A tryptophan in the target's N-terminal loop is the most distinctive residue of this site, which is otherwise rich in aspartates. The target is a DUF4259 domain-containing protein from Streptomycetaceae, and the design is a 77-residue minibinder. All structures and outcomes here are computational predictions, and none comes from an assay.

Target sequence: MGTWGTGPFDSDLAADFVDGLEGLTHQQVIDVLGRAFQRVTDSGEGVDGGDGAEAIAAGALVASTLPDSPIVIDPDDGPRKPLPTLPASLRASARLALHRVLQGGSEMATGWVDSADADQWRQEVRQILQPLETPTDH

Starting binder: SNLPAKIKAIDAKGRIYDGTLEQVDDKRMRLTLSFKDKIEEFDQRVNRKAMAMKPGDKRAAIFFDGKKIIALQLTLL

Co-folded model of the target and the binder:
């Protein structure tokens, strides 16, 4: 299991996570996304790299559903069917999880061979986070 | 111009691996790495970006092997 780049869907775990959404009900999709964020926010001292990878993919999906979001999911990376309407609580959960993934103790934050790759990864995660933090969040 | 292909890889400690990358079936790729006399294999899901690599292309990669993480820069040969 692993990743082939710095992008939110470049990992095998992200791809498997997206495939696991196929055939789920609206509420099941919401629950799966929410659990991905909760595993990261509940991790305490450290974030497992796999949990981080799933949360980043889930965050990109949530961000892509927001009005005027610059986040566009490549059709080859995303779910085959459109995502259901997602509750505002998932946006808040995604925001918290992605902030946690960027902090110390996150295996994905410290796992890159060279600082240029780590910086690119951080930039891509921050790009996902940006629409999750828009003014509609006062 | 695609897989199977020889690769070079460098890890975070500067160790240089010789290896191969191949598609083993419709759903799986295999990365084989050799360092000194040790050989490791990582079976991964087919990945579009990995499948599109050309000679000289480089990709940052991280592989999870149970409780181990191995971070690599891969160069397709």
């Amino acid at each position: 299991m692993g990743t082939w780049g710095t992008g939110p869907f470049d990992s095998d775990l992200a791809a498997d996570f997206v495939d696991g959404l196929e055939g789920l009900t609206h509420q099941q999709v919401i629950d799966v996304l929410g659990r991905a964020f909760q595993r990261v926010t509940d991790s305490g001292e450290g974030v497992d790299g796999g949990d981080g990878a799933e949360a980043i993919a889930a965050g990109a999906l949530v961000a892509s559903t927001l009005p005027d979001s610059p986040i566009v999911i490549d059709p080859d990376d995303g779910p085959r069917k459109p995502l259901p309407t997602l509750p505002a609580s998932l946006r808040a959960s995604a925001r918290l999880a992605l902030h946690r993934v960027l902090q110390g103790g996150s295996e994905m934050a410290t796992g890159w061979v060279d600082s240029a790759d780590a910086d690119q990864w951080r930039q891509e995660v921050r790009q996902i986070l940006q629409p999750l933090e828009t003014p509609t969040d006062h | 111009s695609n897989l199977p292909a020889k690769i070079k890889a460098i890890d975070a400690k500067g160790r240089i691996y010789d290896g191969t990358l191949e598609q083993v079936d419709d759903k799986r790729m295999r990365l084989t790495l050799s360092f000194k006399d040790k050989i490791e294999e990582f079976d991964q899901r087919v990945n579009r970006k990995a499948m599109a690599m050309k000679p000289g292309d480089k990709r940052a990669a991280i592989f999870f092997d149970g409780k181990k993480i191995i971070a690599l820069q891969l160069t397709l040969l």

In the starting model, a binder strand pairs with the backbone of the target's N-terminal loop, and binder side chains gather around the tryptophan, Trp4. Mutations always refer to the binder, and the residues they contact belong to the target. Each trial is compared with the incumbent, the best design so far.

## Trial 1: A60P

The binder's Ala60, in the pairing strand, makes a backbone hydrogen bond with Gly5 and rests against Trp112 and Asp117. With A60P the design ranks about the same, so the incumbent stays. Proline touches the same residues, but the hydrogen bond is not seen. Extra ring contact may offset that loss.

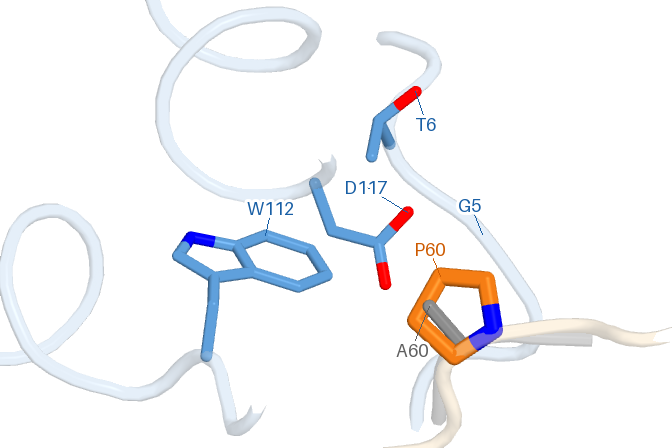
A60P is shown near target Gly5, Trp112 and Asp117, with the old side chain gray, the new one orange and target residues blue, as in every close-up. Each close-up shows one of several predicted models, with close polar atoms joined by dashes; some don't hold up in repeat predictions, and the text doesn't count them.

## Trial 2: F63W + F64H

Further along that strand, Phe63 lies against the target's Trp4, while Phe64 pairs with the Met1 backbone and touches Met1, Gly2 and Gly49. The modelled interaction is essentially unchanged, and neither mutation is kept. Trp63 reaches Gly2 as well as Trp4, and His64 retains only the Met1 contacts. The exact rings seem to matter little, although opposing effects could cancel.

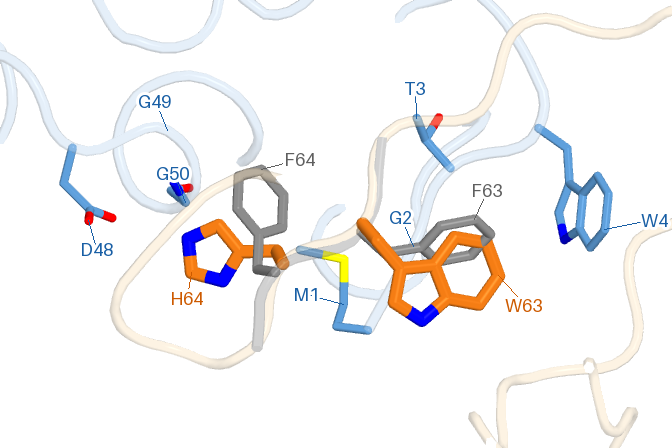
F63W + F64H is shown beside target Met1, Gly2, Trp4 and Gly49.

## Trial 3: I69N

The binder's Ile69, on the next strand, leans on Glu107. I69N leaves the ranking about level and is not adopted. Asparagine hardly reaches the glutamate, which suggests that this contact contributes little.

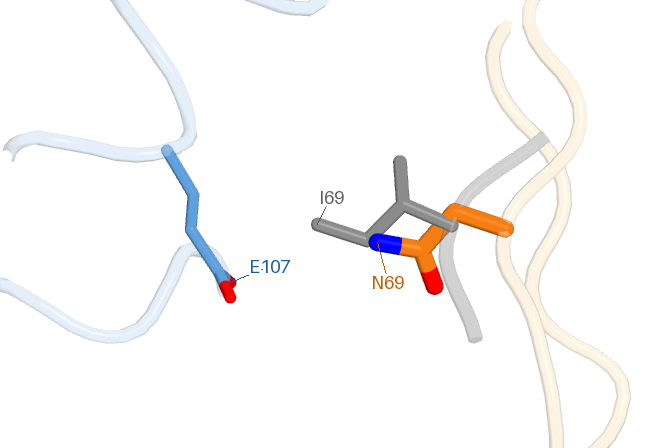
I69N is shown next to target Glu107.

## Trial 4: R45Q + I62E + F63L + F64N

The binder's Arg45 contacts Asp12 and Ala15 and forms salt bridges with Asp16 and Asp19. Ile62 pairs with the Thr3 backbone and touches Gly111 and Trp112, while Phe63 and Phe64 cover the target's first few residues.

This variant ranks worse and is dropped. It cannot be placed reliably on the target, so its contacts are unknown. Losing a positive charge and adding a negative one plausibly suits an acidic site poorly, but no single mutation can be blamed.

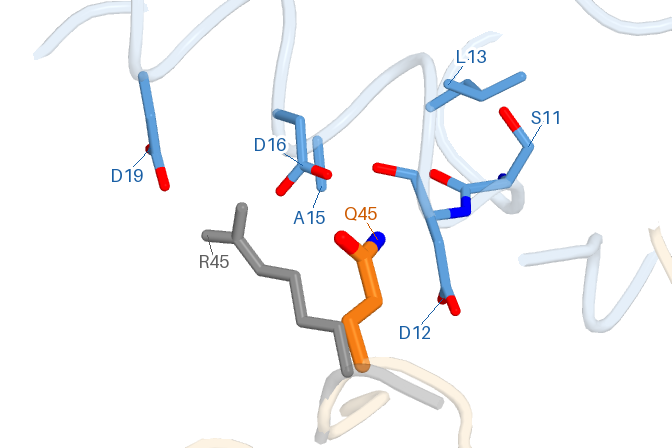
R45Q is shown near target Asp12, Asp16 and Asp19, with the variant overlaid on the earlier design's pose.

## Trial 5: A12K + Q44H + R48K + Q73K

The binder's Ala12 only grazes Val113. Gln44 hydrogen-bonds to the backbone of Met1 and Gly2 and touches Trp4 and Asp12. Arg48 forms salt bridges with Asp74 and Asp77, and Gln73 hydrogen-bonds to Asp114 and Asp117.

The modelled interaction gets much stronger, making this the incumbent. Lys12 lies along Val113 and hydrogen-bonds to the Thr110 backbone. His44 both packs against and hydrogen-bonds to Trp4, Lys48 bridges to Asp76, and Lys73 forms salt bridges with Asp114 and Asp117. Better charge complementarity is a likely contributor, though the credit belongs to the set.

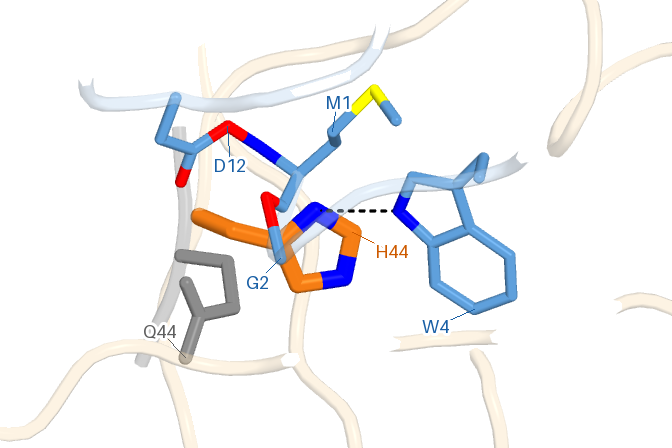
Q44H is shown among target Met1, Gly2, Trp4 and Asp12.

## Trial 6: K49A + A71E

The binder's Lys49 forms a salt bridge with Asp10, and Ala71 sits at the fringe of Gly111 and Val113. The pair is predicted to diminish binding and is discarded. Ala49 has no lasting contact, while Glu71 settles against Gly111. Both mutations make the binder more negative, so the lost salt bridge, repulsion from the acidic target, or both could be responsible.

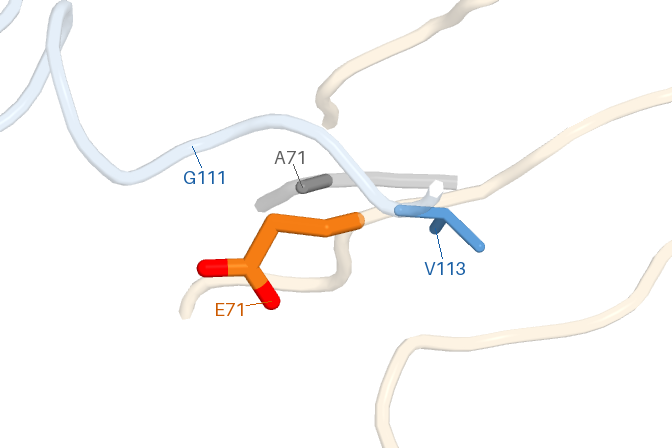
A71E is shown beside target Gly111 and Val113.

## Trial 7: D11Q + I62K

The binder's Asp11 just brushes Val113. Ile62 pairs with the Thr3 backbone and packs against Thr3 and Trp112. The result ranks worse, and the incumbent holds.

Gln11 remains peripheral. Lys62 keeps the isoleucine's contacts and hydrogen-bonds to the Thr110 backbone, while the binder's Lys12 loses its own bond there. The lysines may compete, or a charge may be unwelcome beside Trp112. Either way, a more positive binder is not automatically favored.

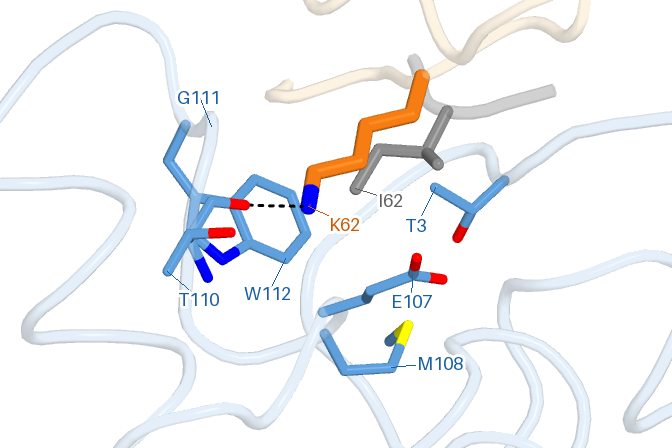
I62K is shown near target Thr3, Thr110 and Trp112.

## Trial 8: R45Y + L72I

The binder's Arg45 holds salt bridges to Asp16 and Asp19, whereas Leu72 has only marginal contact with Val113. The modelled interaction gets weaker, so both mutations are left behind. Tyr45 lies against Asp12, Ala15 and Asp16 and hydrogen-bonds to Asp16, but a neutral ring cannot form salt bridges. That is the likelier cause, since Ile72 stays as marginal as the leucine.

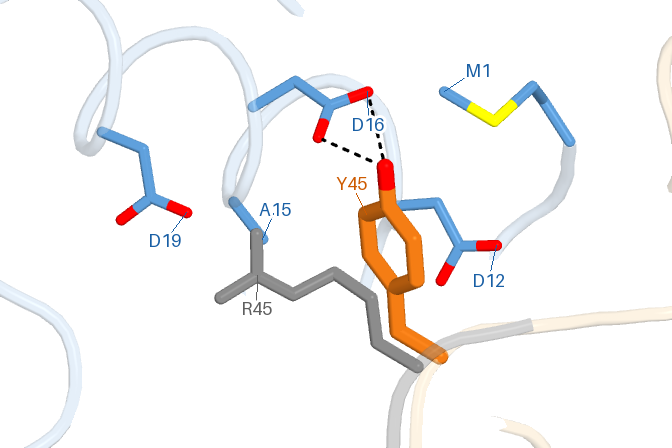
R45Y is shown facing target Asp12, Ala15, Asp16 and Asp19.

## Trial 9: A60P

A60P returns, now on the design from trial 5, where Ala60 still bonds to the Gly5 backbone and touches Trp112 and Asp117. This time it ranks better and joins the incumbent.

Pro60 nestles against Gly5, Trp112 and Asp117, and the binder's Ala71 gains contact with Gly111. The ring may fit snugly or restrain the backbone. Its contacts match those in trial 1, so they do not explain the different outcome, which seems to depend on the surrounding sequence.

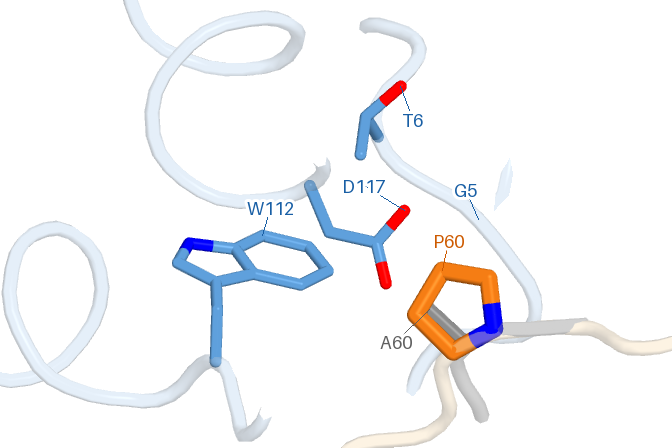
A60P is shown against target Gly5, Thr6, Trp112 and Asp117.

## Trial 10: R45Q

Here R45Q is made alone, replacing the arginine that lies over the target's Asp12 and Ala15 and bridges to Asp16 and Asp19. It is predicted to diminish binding sharply and is rejected. Gln45 keeps the backbone hydrogen bond to Asp12 and hydrogen-bonds to Asp16, but the salt bridges are gone. Polarity alone appears to be a poor substitute for charge on this acidic helix.

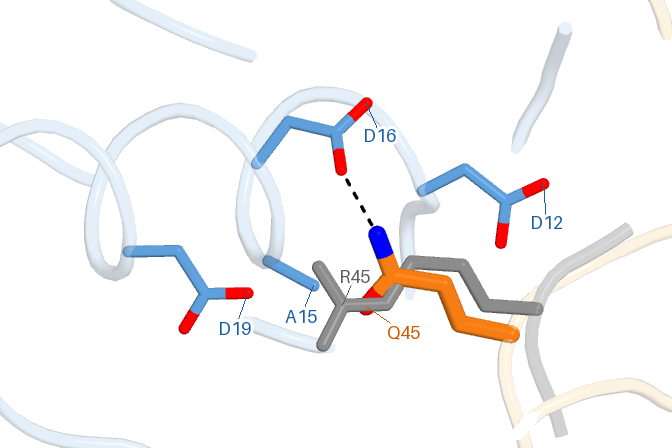
R45Q is shown opposite target Asp12, Ala15, Asp16 and Asp19.

## Trial 11: D43I + A71P

The binder's Asp43 sits at the edge of Met1 and Asp12, and Ala71 touches Gly111. Together the mutations are predicted to boost binding, and both are carried forward.

Pro71 contacts Trp112 as well as Gly111, Ile43 only skims Met1, and the binder's Met53 now reaches Trp4. Closer nonpolar packing could explain the gain, as could removing a negative charge near the target's Asp12.

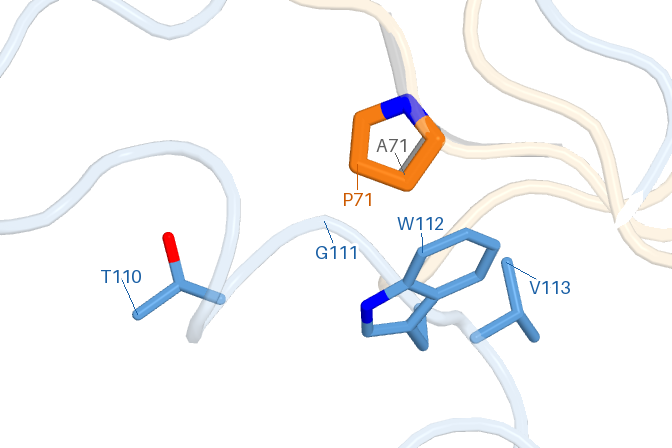
A71P is shown alongside target Thr110, Gly111, Trp112 and Val113.

## Trial 12: A50D

The binder's Ala50, in a helix, rests against Trp4. A50D makes no appreciable difference to the ranking and is not retained. Asp50 scarcely meets the tryptophan, and the binder's Leu21 contact and His44 hydrogen bond with Trp4 also disappear. Gains elsewhere, including a backbone bond from Arg45 to the target's Asp12, may compensate.

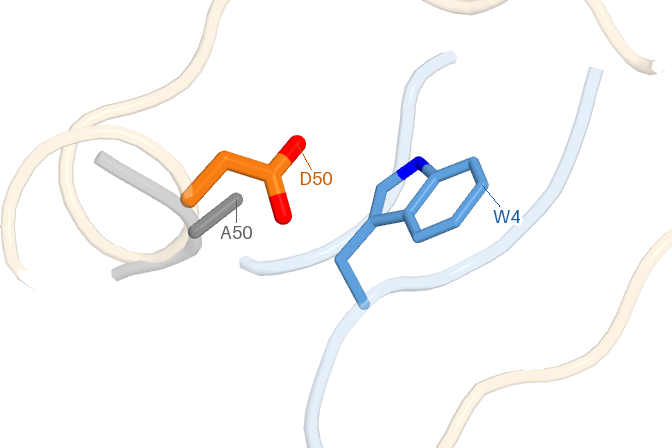
A50D is shown beside target Trp4.

## Trial 13: K48L + I62M + K73Y + L74M

The binder's Lys48 forms salt bridges with Asp74, Asp76 and Asp77, and Lys73 does so with Asp114 and Asp117. Ile62 contacts Thr3, Met108, Gly111 and Trp112, while Leu74 touches Trp4.

The variant ranks far worse and is set aside. Both methionines preserve their predecessors' contacts, but Leu48 merely touches Asp76 and Tyr73 keeps only Val113. The lost salt bridges are the probable cause, although neither lysine is tested alone.

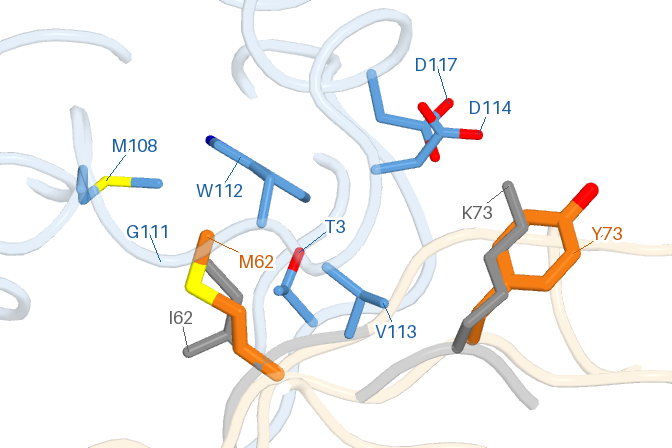
I62M and K73Y are shown with target Thr3, Met108, Trp112, Val113, Asp114 and Asp117.

## Trial 14: R45K + F63E

The binder's Arg45 bridges to Asp16 and Asp19, and Phe63 lies against Gly2 and Trp4. The modelled interaction holds roughly steady, and the incumbent remains.

Lys45 preserves the salt bridges, consistent with charge being the main requirement there. Glu63 loses the Trp4 contact and only brushes Met1 and Gly2. Either the phenylalanine is dispensable, or new contacts, such as a backbone bond from the binder's Ile43 to Met1, make up for it.

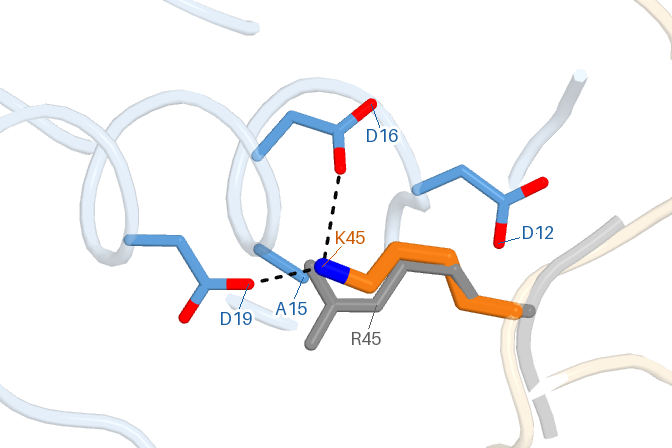
R45K is shown near target Asp12, Ala15, Asp16 and Asp19.

## Trial 15: D11Y + R45Q + P60L + F64Y

The binder's Asp11 is barely within reach of Val113, and Arg45 engages Asp16 and Asp19. Pro60 touches Trp112 and Asp117 and, in this incumbent's model, has a backbone bond with Gly5. Phe64 pairs with the Met1 backbone.

The modelled interaction gets much weaker, and the set is abandoned. The binder shifts position: Leu60 pairs with Thr3 instead of Gly5, Gln45 loses the salt bridges, and neither tyrosine finds a stable partner. Given trial 10, R45Q could account for much of this, though the bulkier leucine may also disturb the strand pairing.

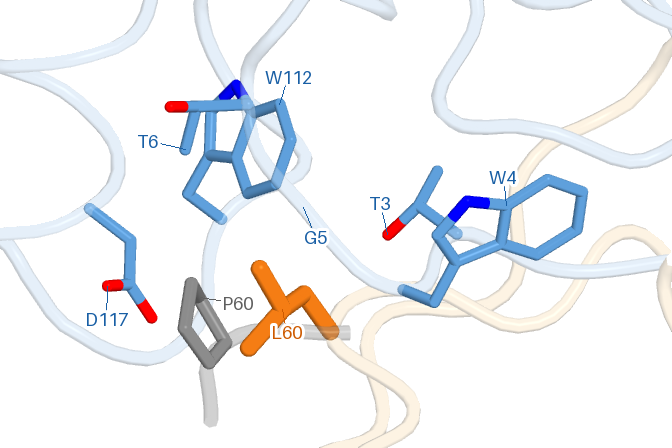
P60L is shown among target Thr3, Trp4, Gly5 and Trp112.

## Trial 16: A50V + P60N

The binder's Ala50 touches Trp4, while Pro60 bonds to the Gly5 backbone and sits against Trp112 and Asp117. This combination ranks far worse and is not kept.

Val50 still touches Trp4, and Asn60 hydrogen-bonds to Asp117 but loses the bond to Gly5. The binder's His44 hydrogen bond and Met53 contact with Trp4 also vanish. Valine may crowd the tryptophan, or asparagine may fit less well than a compact nonpolar residue; the trial cannot separate these.

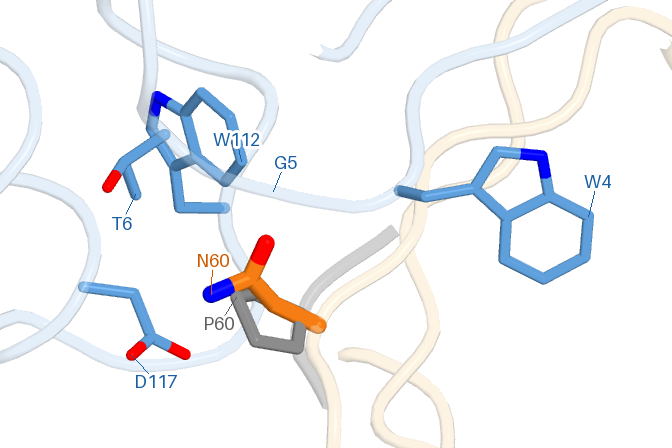
P60N is shown near target Trp4, Gly5, Trp112 and Asp117.

## Trial 17: R45Q

R45Q is now made alone on the design from trial 11, whose Arg45 contacts Asp12 and Ala15 and bridges to Asp16 and Asp19. A large drop in binding is predicted, so the arginine stays. Gln45 touches only Asp12, the binder moves, and its Lys48 loses the salt bridge to Asp74. The charge at position 45 seems to help anchor the whole pose.

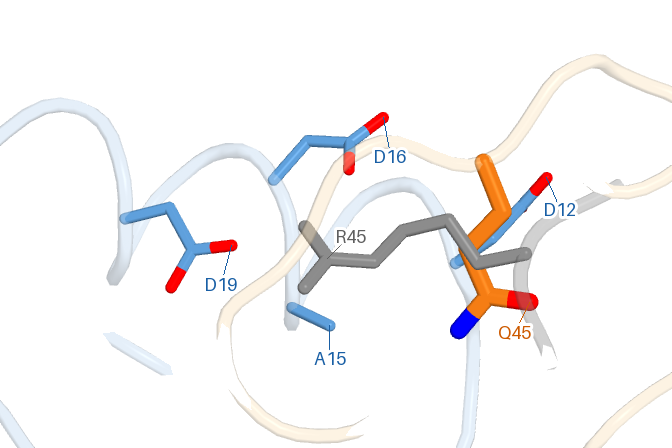
R45Q is shown with target Asp12, Ala15, Asp16 and Asp19.

## What the target wants from a binder

The best design overall comes from trial 11 and carries A12K + D43I + Q44H + R48K + A60P + A71P + Q73K. It ranks far better than the start, and its interface is predicted with confidence.

Final binder: SNLPAKIKAIDKKGRIYDGTLEQVDDKRMRLTLSFKDKIEEFIHRVNKKAMAMKPGDKRPAIFFDGKKIIPLKLTLL

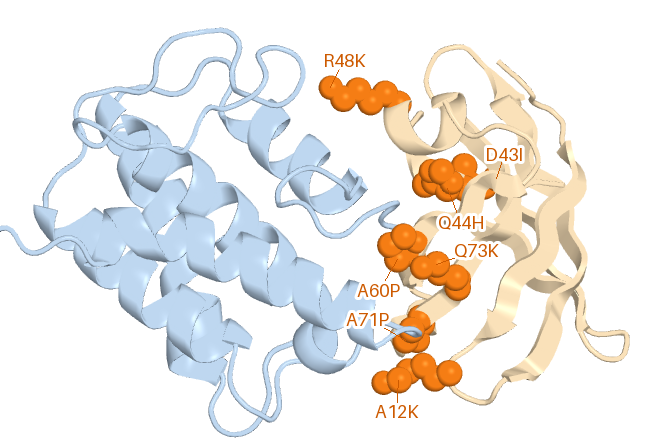
The final complex is shown with the target pale blue, the binder pale orange and side chains that differ from the start as orange spheres.

The predictions favor positive side chains aimed at the target's aspartates. The clearest case is arginine, or apparently lysine, at binder position 45, facing Asp16 and Asp19. Grouped mutations also support Lys48 against Asp74, Asp76 and Asp77, Lys49 against Asp10, and Lys73 against Asp114 and Asp117.

Between these charges, the favored design pairs binder positions 60, 62 and 64 with the backbone of Gly5, Thr3 and Met1. It covers Trp112 with nonpolar Pro60, Ile62 and Pro71, and extends Lys12 to the Thr110 backbone. The target's Trp4 is surrounded by the binder's His44 and mostly nonpolar neighbors, including Leu21, Ala50 and Leu74. Binder positions 50, 63, 64 and 69 each accept some substitution with little predicted change.

Above all, the predictions argue against a neutral residue at binder position 45. With less certainty, because these mutations come in groups, they disfavor removing the lysines at 48, 49 and 73, placing a charge at 62, adding an acid at 71, or replacing Pro60 with leucine or asparagine.